Antibody Fv substitutions against a lipoyl-binding domain-containing protein

The target is a lipoyl-binding domain-containing protein from Lacticaseibacillus saniviri.

Target sequence: MAYFWQEEQADGTTKLGLTTEAQEELGQIKFVDLPDIGDQVTVDEPLFAVEAEKAVLDLDSPITGQVMQVHAALADQPELLNDMSQKQNWVVTVKQPK

Starting Fv, with the heavy chain (HC) and light chain (LC) each numbered sequentially: VH: EVQLQESGPSLVKPSQTLSLTCSVTGDSSTSRISSWIRKFPGNKLEYMGYIFYSGYTSYHPSLKSRISITRDTSKNQYYLQLNSVTTEDTATYYCARNLGRYWGQGTSVTVSS VL: DIVLTQSPATLSVTPGDSVSLSCRASQSVSYYLHWYQQKSHESPRLLIKYASTLMSGIPSRFSGSGSGTDFTLSINSVETEDFGMYFCQQNYTAAITFGGGTKLEIK

Predicted structure:
């Protein structure tokens, strides 16, 4: 299952957020553990962690690169990941290596 | 290369508290969930609980009254406390990351008078 | 707790045989089921994540299948280094559990 939608940004980074399929599979997100800006993430290795109504897991990154932005509001409002809007259910932006 | 190493006593008396340390070295960007798992005599595994990098914890219900998992991010260490141990807590204790993707070598703990 | 029941408890085989190990969950765990190998005097090693995804560095003779409540780990042409314990594990709930294990031993 694809947990993340991907959207290319004008600055060349890729934004990652939670797909509708992932929202339905996980249910209500209770807690998220976000990476820090500057962290390296690797395709098929953990990107961030969740505890949700229906699962607890590290969610693997679909891409390799450096975290450039983090949706910091998720620390206090993890339910934003259940929002239908991509403006709210995003997690990070990642700069891929050239 | 993530490396985990358990440390602590190999012998604990009944009713005492078992305290173990997991020391983590290597790349810290791969996983944000650290866990304690134990293996009993007879090859039975029990997932004891986990802690997120932020400090959020969750414990197996059967242990919830006597377990504590904590961490010190400045030392890159995670800790297990298990209160009021009995001989049934005799096991090999493992720390793990990514819910079991990476394991320490294990430390054998015997609970005996 | 979600109980994971592994069968058989022991499987005695000759190298070259192909085998299947069963893991059954007491309620659906979707695909949040993982397989570990533990050889004598070693720590467990993750073989298969999410029912069927083979971990990097694990030989292709290992495969996993199933979803919901019924899962299978298959080893095509067992090699001598494959003998040991095999465990399934679910993380569909915060109360993470392991199966009781299957011992794969030389006949």
């Amino acid at each position: 299952m694809a947990y993340f939608w991907q959207e290319e940004q004008a600055d060349g980074t890729t934004k990652l957020g939670l797909t509708t399929e992932a929202q339905e599979e996980l249910g209500q997100i209770k807690f998220v553990d976000l990476p820090d800006i500057g962290d390296q993430v690797t395709v098929d290795e953990p990107l961030f962690a969740v505890e949700a109504e229906k699962a607890v897991l590290d969610l693997d990154s679909p891409i390799t690169g450096q975290v450039m932005q983090v949706h910091a509001a998720l620390a206090d409002q993890p339910e934003l990941l259940n929002d239908m809007s991509q403006k709210q259910n995003w997690v990070v932006t990642v700069k891929q290596p050239k | 290369e993530v490396q985990l190493q358990e440390s602590g006593p190999s012998l604990v008396k009944p009713s005492q508290t078992l305290s173990l340390t997991c020391s983590v070295t290597g790349d810290s960007s791969t996983s944000r969930i650290s866990s304690w798992i134990r293996k009993f005599p007879g090859n039975k595994l029990e997932y004891m609980g986990y802690i997120f990098y932020s400090g959020y914890t969750s414990y197996h219900p059967s242990l919830k009254s006597r377990i504590s998992i904590t961490r010190d991010t400045s030392k890159n260490q995670y800790y297990l406390q298990l209160n009021s141990v009995t001989t049934e807590d005799t096991a090999t204790y493992y720390c793990a990351r990514n819910l079991g993707r990476y394991w320490g070598q294990g430390t054998s703990v015997t609970v005996s008078s | 707790d979600i109980v994971l029941t592994q069968s058989p408890a022991t499987l005695s085989v000759t190298p070259g045989d192909s085998v299947s190990l069963s893991c059954r969950a007491s309620q659906s765990v979707s695909y949040y089921l993982h397989w570990y190998q533990q050889k004598s005097h070693e720590s467990p090693r993750l073989l298969i994540k999410y029912a069927s995804t083979l971990m990097s560095g694990i030989p292709s003779r290992f495969s996993g299948s199933g979803s919901g409540t019924d899962f299978t780990l298959s080893i095509n042409s067992v090699e001598t280094e494959d003998f040991g314990m095999y465990f399934c594990q679910q993380n569909y709930t915060a109360a993470i559990t392991f199966g009781g294990g299957t011992k794969l031993e030389i006949k």

All structures here are computed, so every effect on binding is a prediction rather than a measurement.

The HC Y50→F + LC A94→T mutant's predicted affinity sinks below that of the starting design. HC Y50, in CDR-H2, packs on target V56 and hydrogen-bonds to target E51. Phenylalanine keeps the packing but has no hydroxyl for the bond. In CDR-L3, threonine packs on target E51 and V56, which alanine only grazes. The lost bond to the carboxylate is the likelier cost, though the pairing prevents a firm assignment. The starting design remains the running best.

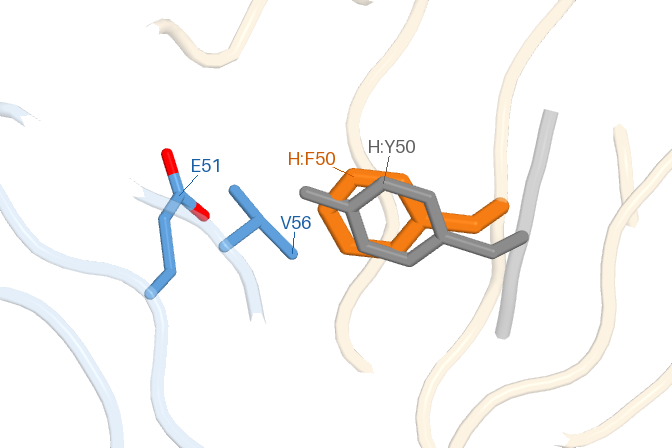
HC Y50→F beside target E51 and V56, with the old side chain in gray, the new one in orange and target residues in blue. These views use one predicted model apiece and draw its polar contacts as dashes; the discussion ignores those that don't recur across predictions.

Summary for HC T30→M + HC Y56→H: a large predicted improvement. In CDR-H1, methionine brushes target Q40, V41 and P46, where threonine brushes only P46. In CDR-H2, histidine does what tyrosine does, packing on target F31 and E51 and hydrogen-bonding to E51. Elsewhere, HC F52 gains packing on target V32 and LC Y32 loses it on target L57. The smaller ring may let CDR-H2 settle more closely, but these modest changes do not explain so large a gain. Both substitutions are carried forward.

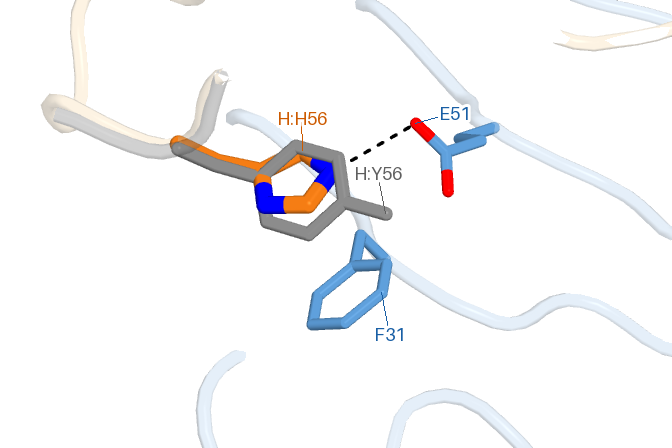
HC Y56→H beside target F31 and E51.

The HC M30→D + HC S31→W mutant shows reduced binding in the model. Aspartate makes no steady contact and brings negative charge toward an acidic surface. Tryptophan, replacing a serine that hardly meets the target, spreads over target D33, P35, D39, V41, P46, L47 and F48 and hydrogen-bonds to the backbone of P46 and L47. Its neighbor HC R32, however, gives up packing on target D33, F48 and A49 while picking up P46. The indole may be gaining its surface at the arginine's expense. Neither substitution is kept.

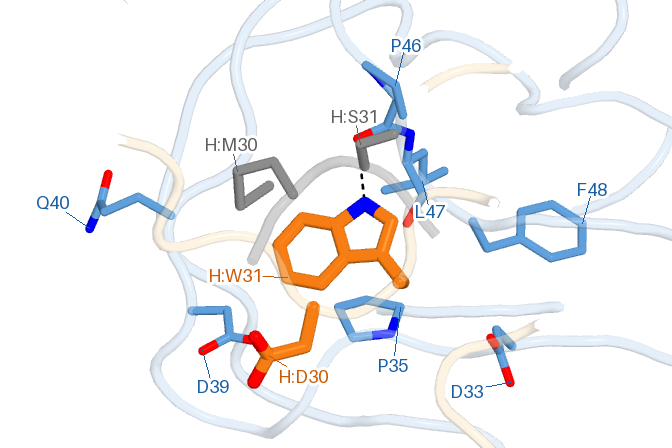
HC S31→W + HC M30→D, with the old binder laid onto the new pose, beside target D33, P35, D39, Q40, P46, L47 and F48.

HC I33→F + HC H56→Y is predicted to weaken binding sharply. HC I33, in CDR-H1, sits on target A49, L57 and D58. Phenylalanine keeps these and reaches target V56, but the backbone hydrogen bond from HC R32 to target D58 disappears, suggesting that the larger ring displaces the loop. The restored tyrosine has the same contacts as histidine, yet it undoes half of the earlier gaining pair and may share the blame. The running best stands.

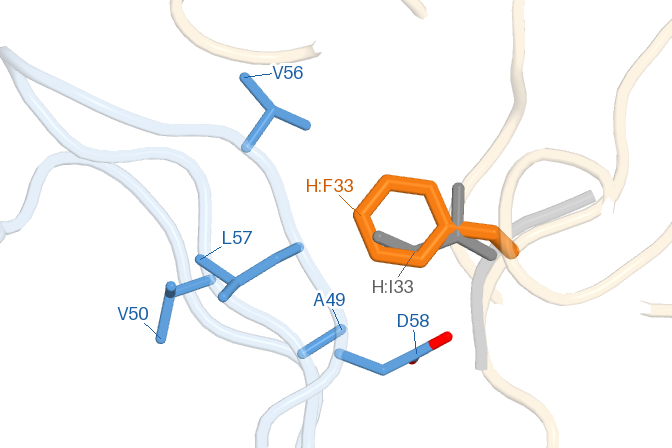
HC I33→F beside target A49, V50, V56, L57 and D58.

Flag on HC Y53→N + LC Y31→R: a predicted affinity gain. HC position 53, in CDR-H2, bonds to target D33 through its backbone with either side chain. In CDR-L1, a tyrosine with no steady contact in the running best gives way to an arginine that hydrogen-bonds to target Y3 and forms a salt bridge with target E25. HC R32 adds a bond to the target D33 backbone but loses packing on A49, and the HC R101 salt bridge to target E45 and the LC S30 bond to target E25 are lost. Positive charge near E25 is a plausible benefit, though it is not isolated here. The pair joins the running best.

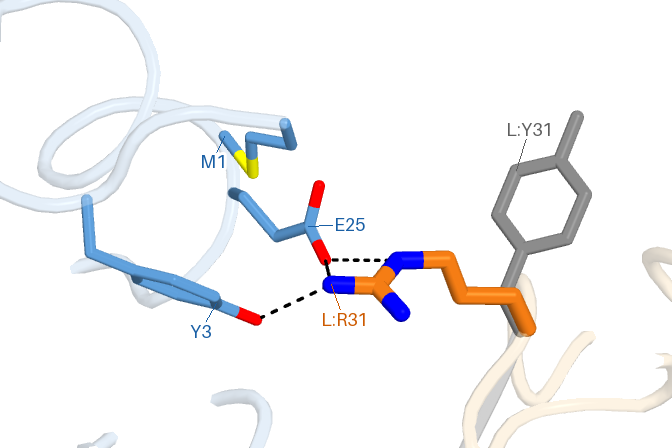
LC Y31→R beside target M1, Y3 and E25.

The LC N91→P mutant's computed affinity falls below the running best. LC N91, in CDR-L3, holds the backbone of target V56 through both its own backbone and its side chain. Proline retains the backbone pairing but cannot supply the side-chain bond, and it also constrains the loop. LC S30 regains target E25, evidently without making up the difference. This single substitution points to the value of an amide facing the target strand, and asparagine stays.

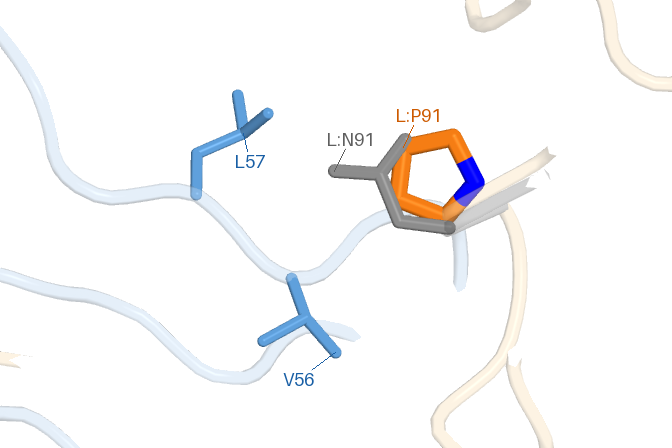
LC N91→P beside target V56 and L57.

Summary for HC N53→Q + HC N98→Y: a neutral change in predicted binding. Glutamine preserves the backbone bond to target D33. In CDR-H3, HC N98 only skims target P46 and D58, whereas tyrosine packs on P46, D58 and D60 and hydrogen-bonds to D60 and the D44 backbone. Meanwhile HC F52 loses packing on target A49, and HC S54 loses its side-chain bond to target D33. Gains under CDR-H3 may be cancelled by loosening under CDR-H2. Neither substitution is adopted.

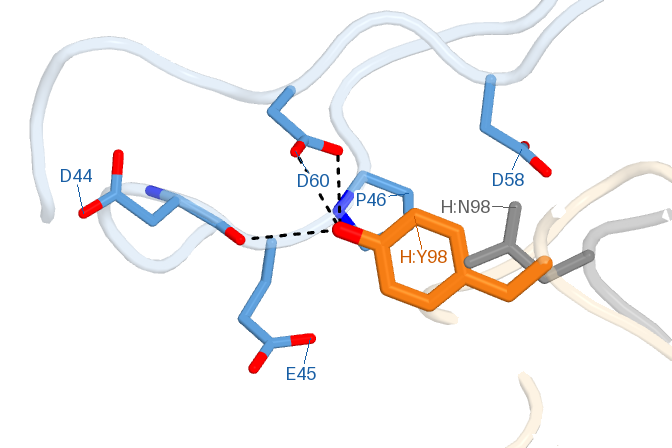
HC N98→Y beside target D44, E45, P46, D58 and D60.

The HC Y50→I + HC N53→D mutant shows weaker modeled binding. Isoleucine loses the tyrosine's bond to target E51 and scarcely reaches V56. Aspartate keeps the backbone bond to target D33 but places a like charge near it. HC H56 and LC A94 also stop packing on target E51, and HC F52 leaves target V32. New bonds from HC N98 to target D58 and LC S30 to target E25 do not appear to offset the weaker hold around E51. The pair is dropped.

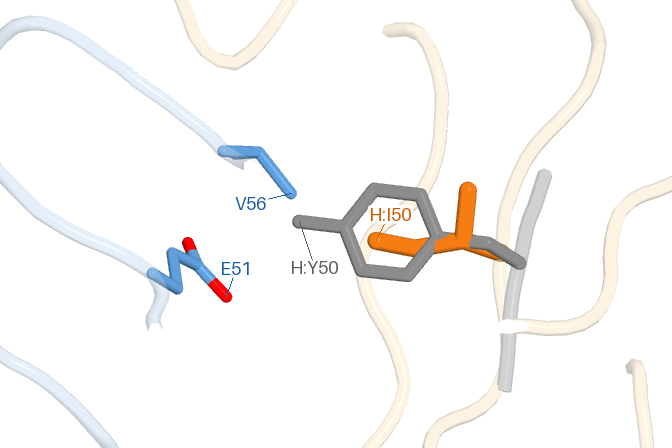
HC Y50→I beside target E51 and V56.

HC M30→R + HC H56→V is predicted to weaken binding by a wide margin. HC M30 packs on target P46 in the running best, while arginine finds no stable partner despite the acidic surface. Valine still packs on target F31 but loses both of histidine's interactions with E51. Also gone are the contacts of LC A94 with target E51, HC F52 with target V32 and the LC R31 salt bridge to target E25, though LC S30 bonds to E25. A short nonpolar side chain probably leaves E51 poorly served. Methionine and histidine remain.

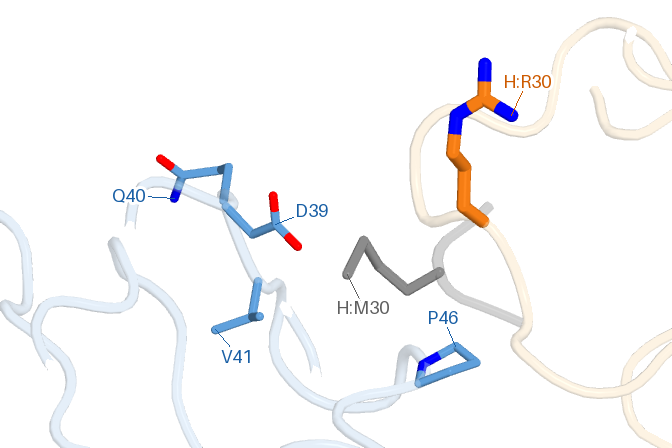
HC M30→R beside target D39, Q40, V41 and P46.

Flag on HC Y50→K + HC F52→L: a large predicted affinity loss. The model cannot place this mutant on the target with confidence, so its contacts are unknown. The substitutions remove the tyrosine that engages target E51 and V56 and the CDR-H2 phenylalanine that covers target F31, V32, D33, A49, V50 and E51. Flexible lysine and smaller leucine probably cannot reproduce that aromatic surface. Both rings are retained.

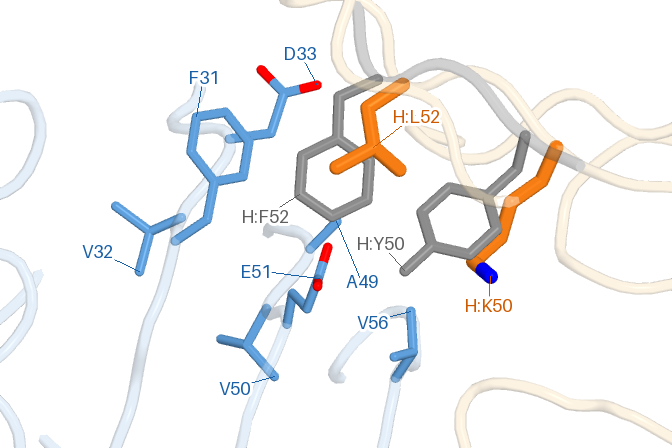
HC F52→L + HC Y50→K beside target F31, V32, D33, A49, V50, E51 and V56.

The HC S31→L + HC N98→L mutant's affinity is expected to drop below the running best. HC S31 hydrogen-bonds to target D58 in the running best, and leucine there makes no lasting contact. Leucine at HC 98 improves on asparagine's light touch by packing on target V56 and L57. HC R32 gains packing on target P35 and A49 but loses its bonds to the D33 and L34 backbone and to D58. Exchanging this polar network for nonpolar contact looks like a poor trade, and the pair is set aside.

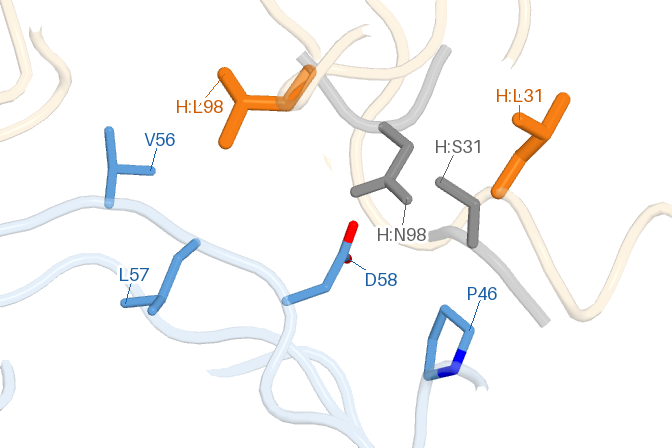
HC N98→L + HC S31→L beside target P46, V56, L57 and D58.

Summary for LC N91→D + LC Y92→I: a major predicted setback. Both CDR-L3 positions keep their backbone pairing with target V56 and A55, but the side-chain contacts vanish. Aspartate lacks the amide donor with which asparagine can bond to the V56 backbone, and isoleucine loses the tyrosine's packing on target K54. Together with the proline result, this suggests that backbone pairing needs side-chain support here. The running best is unchanged.

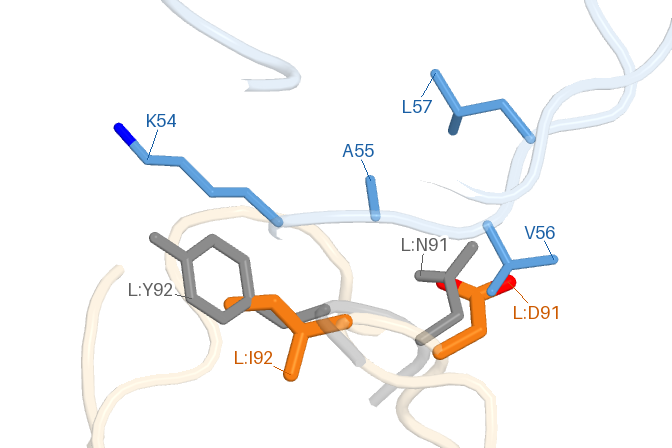
LC Y92→I + LC N91→D beside target K54, A55, V56 and L57.

The LC R31→K mutant shows essentially unchanged predicted binding. Lysine holds neither the bond to target Y3 nor the salt bridge to target E25, while LC S30 regains E25 and HC R101 regains target E45. Those particular arginine contacts therefore seem dispensable, whether because the recovered ones compensate or because nearby positive charge is enough. Arginine stays in the running best.

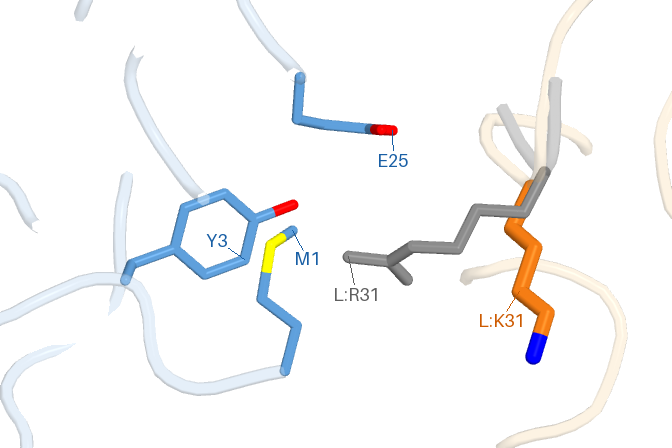
LC R31→K beside target M1, Y3 and E25.

HC N98→M + LC R31→Y is predicted to weaken binding. Methionine packs on target P46, which asparagine only brushes. The returning tyrosine makes no steady contact, giving up target Y3 and E25, and LC S30 again bonds to E25. Since lysine loses the same contacts without penalty, the missing charge is a better suspect than the missing bonds, though methionine may also contribute. Neither is carried forward.

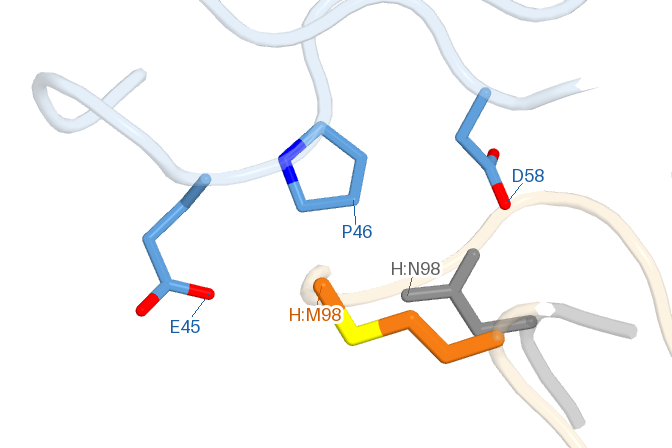
HC N98→M beside target E45, P46 and D58.

Flag on HC S54→N: a predicted gain in affinity. In CDR-H2, serine bonds to target D33 through both backbone and side chain. Asparagine keeps the backbone bond, packs on D33 and reaches the backbone of target V32 with its side chain. The longer amide appears to fit this strand edge better than the hydroxyl does. The gain belongs to this substitution alone, and it enters the running best.

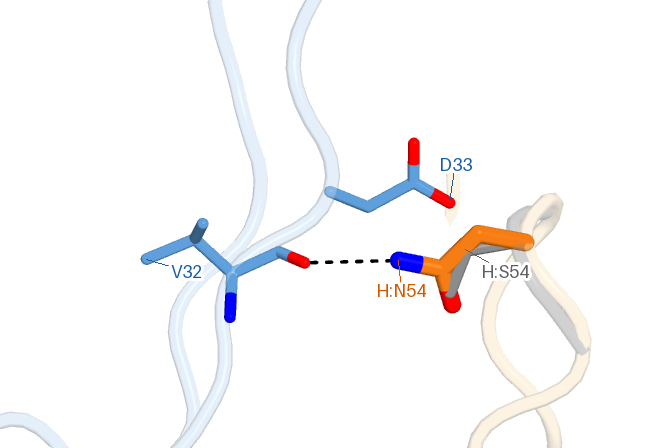
HC S54→N beside target V32 and D33.

The HC Y50→F + HC F52→W mutant's modeled affinity sinks far below the running best. Phenylalanine again forfeits the bond to target E51. Tryptophan and HC S58 both bond to E51 instead, but tryptophan loses the packing of HC F52 on target F31 and V56. HC I33 leaves target L57 and D58, and HC R32 loses its backbone bond to D58, while LC R31 and LC Y32 gain packing on target Y3 and L57, respectively. The bulkier ring may shift the heavy chain, and replacement bonds to E51 do not rescue it. The pair is discarded.

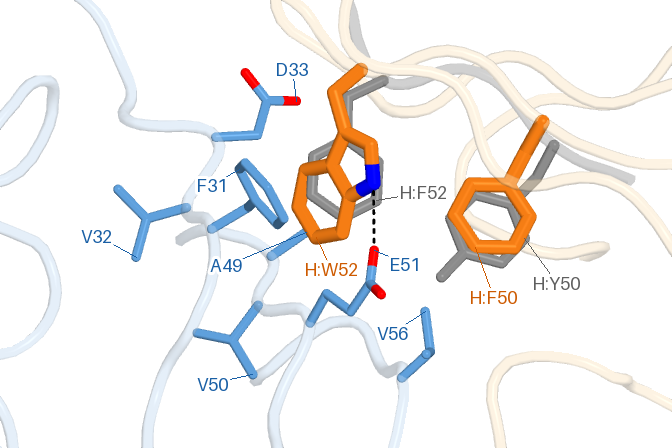
HC F52→W + HC Y50→F beside target F31, V32, D33, A49, V50, E51 and V56.

Summary for HC N54→Y + LC R31→I: a predicted setback. Tyrosine keeps the packing and backbone bond to target D33 but loses the bond to the V32 backbone. Isoleucine removes the positive charge and the bond to target Y3. HC R32 also releases the target L34 backbone, while LC K49 gains a salt bridge to target D60 and LC Y50 packs on target L57. Either substitution could account for the decline, and neither is kept.

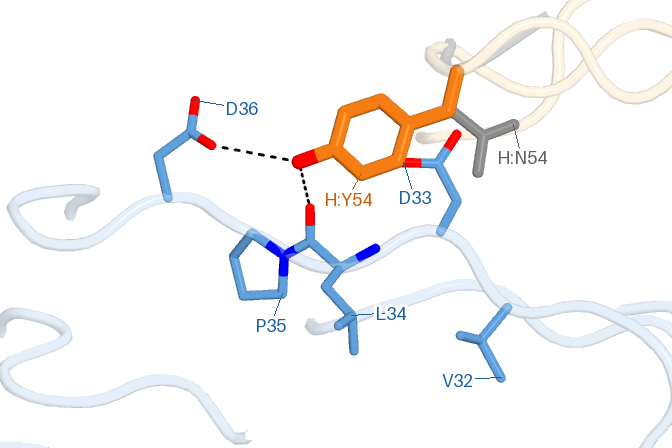
HC N54→Y beside target V32, D33, L34, P35 and D36.

The best design overall carries HC T30→M + HC Y53→N + HC S54→N + HC Y56→H + LC Y31→R. It is predicted to bind far better than the start, with a confidently modeled interface.

Final sequence: VH: EVQLQESGPSLVKPSQTLSLTCSVTGDSSMSRISSWIRKFPGNKLEYMGYIFNNGHTSYHPSLKSRISITRDTSKNQYYLQLNSVTTEDTATYYCARNLGRYWGQGTSVTVSS VL: DIVLTQSPATLSVTPGDSVSLSCRASQSVSRYLHWYQQKSHESPRLLIKYASTLMSGIPSRFSGSGSGTDFTLSINSVETEDFGMYFCQQNYTAAITFGGGTKLEIK

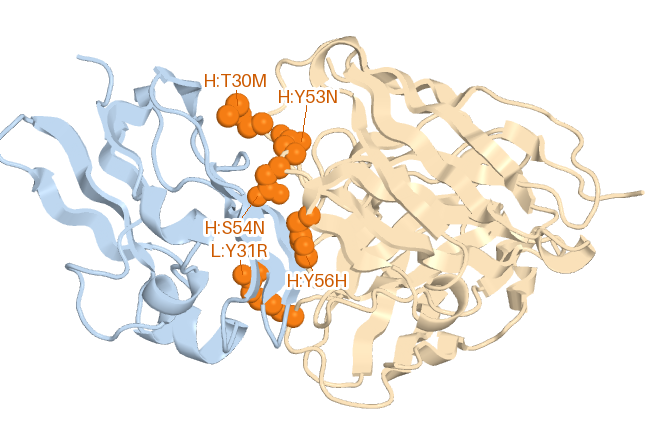
The whole final complex, with the target in pale blue, the binder in pale orange and side chains that differ from the start as orange spheres.

The predictions favor a binder that combines closely sized packing groups with hydrogen-bond donors for the target's carboxylates and strand backbone. At the center, HC F52 covers target F31 to D33 and A49 to E51, with HC Y50 and HC H56 bonding to E51 and HC I33 resting on target A49, L57 and D58. Along target V32 to L34, the favored partners are the amide of HC N54 and the guanidinium of HC R32, whose backbone joins HC S31 in holding target D58. Target K54 to V56 calls for the ring of LC Y92 and the amide of LC N91. Toward the edges, the models favor methionine at HC 30 against target P46 and either arginine or lysine at LC 31 near target E25.

The predictions argue against losing the tyrosine at HC 50, resizing HC 33 or HC 52, putting bulk at HC 31, or introducing aspartate at HC 30, HC 53 or LC 91, although this evidence comes from paired substitutions. No mutant with a larger side chain at HC 98 comes out ahead. Added contact is generally not favored when it costs the bonds around target D33, E51, V56 and D58.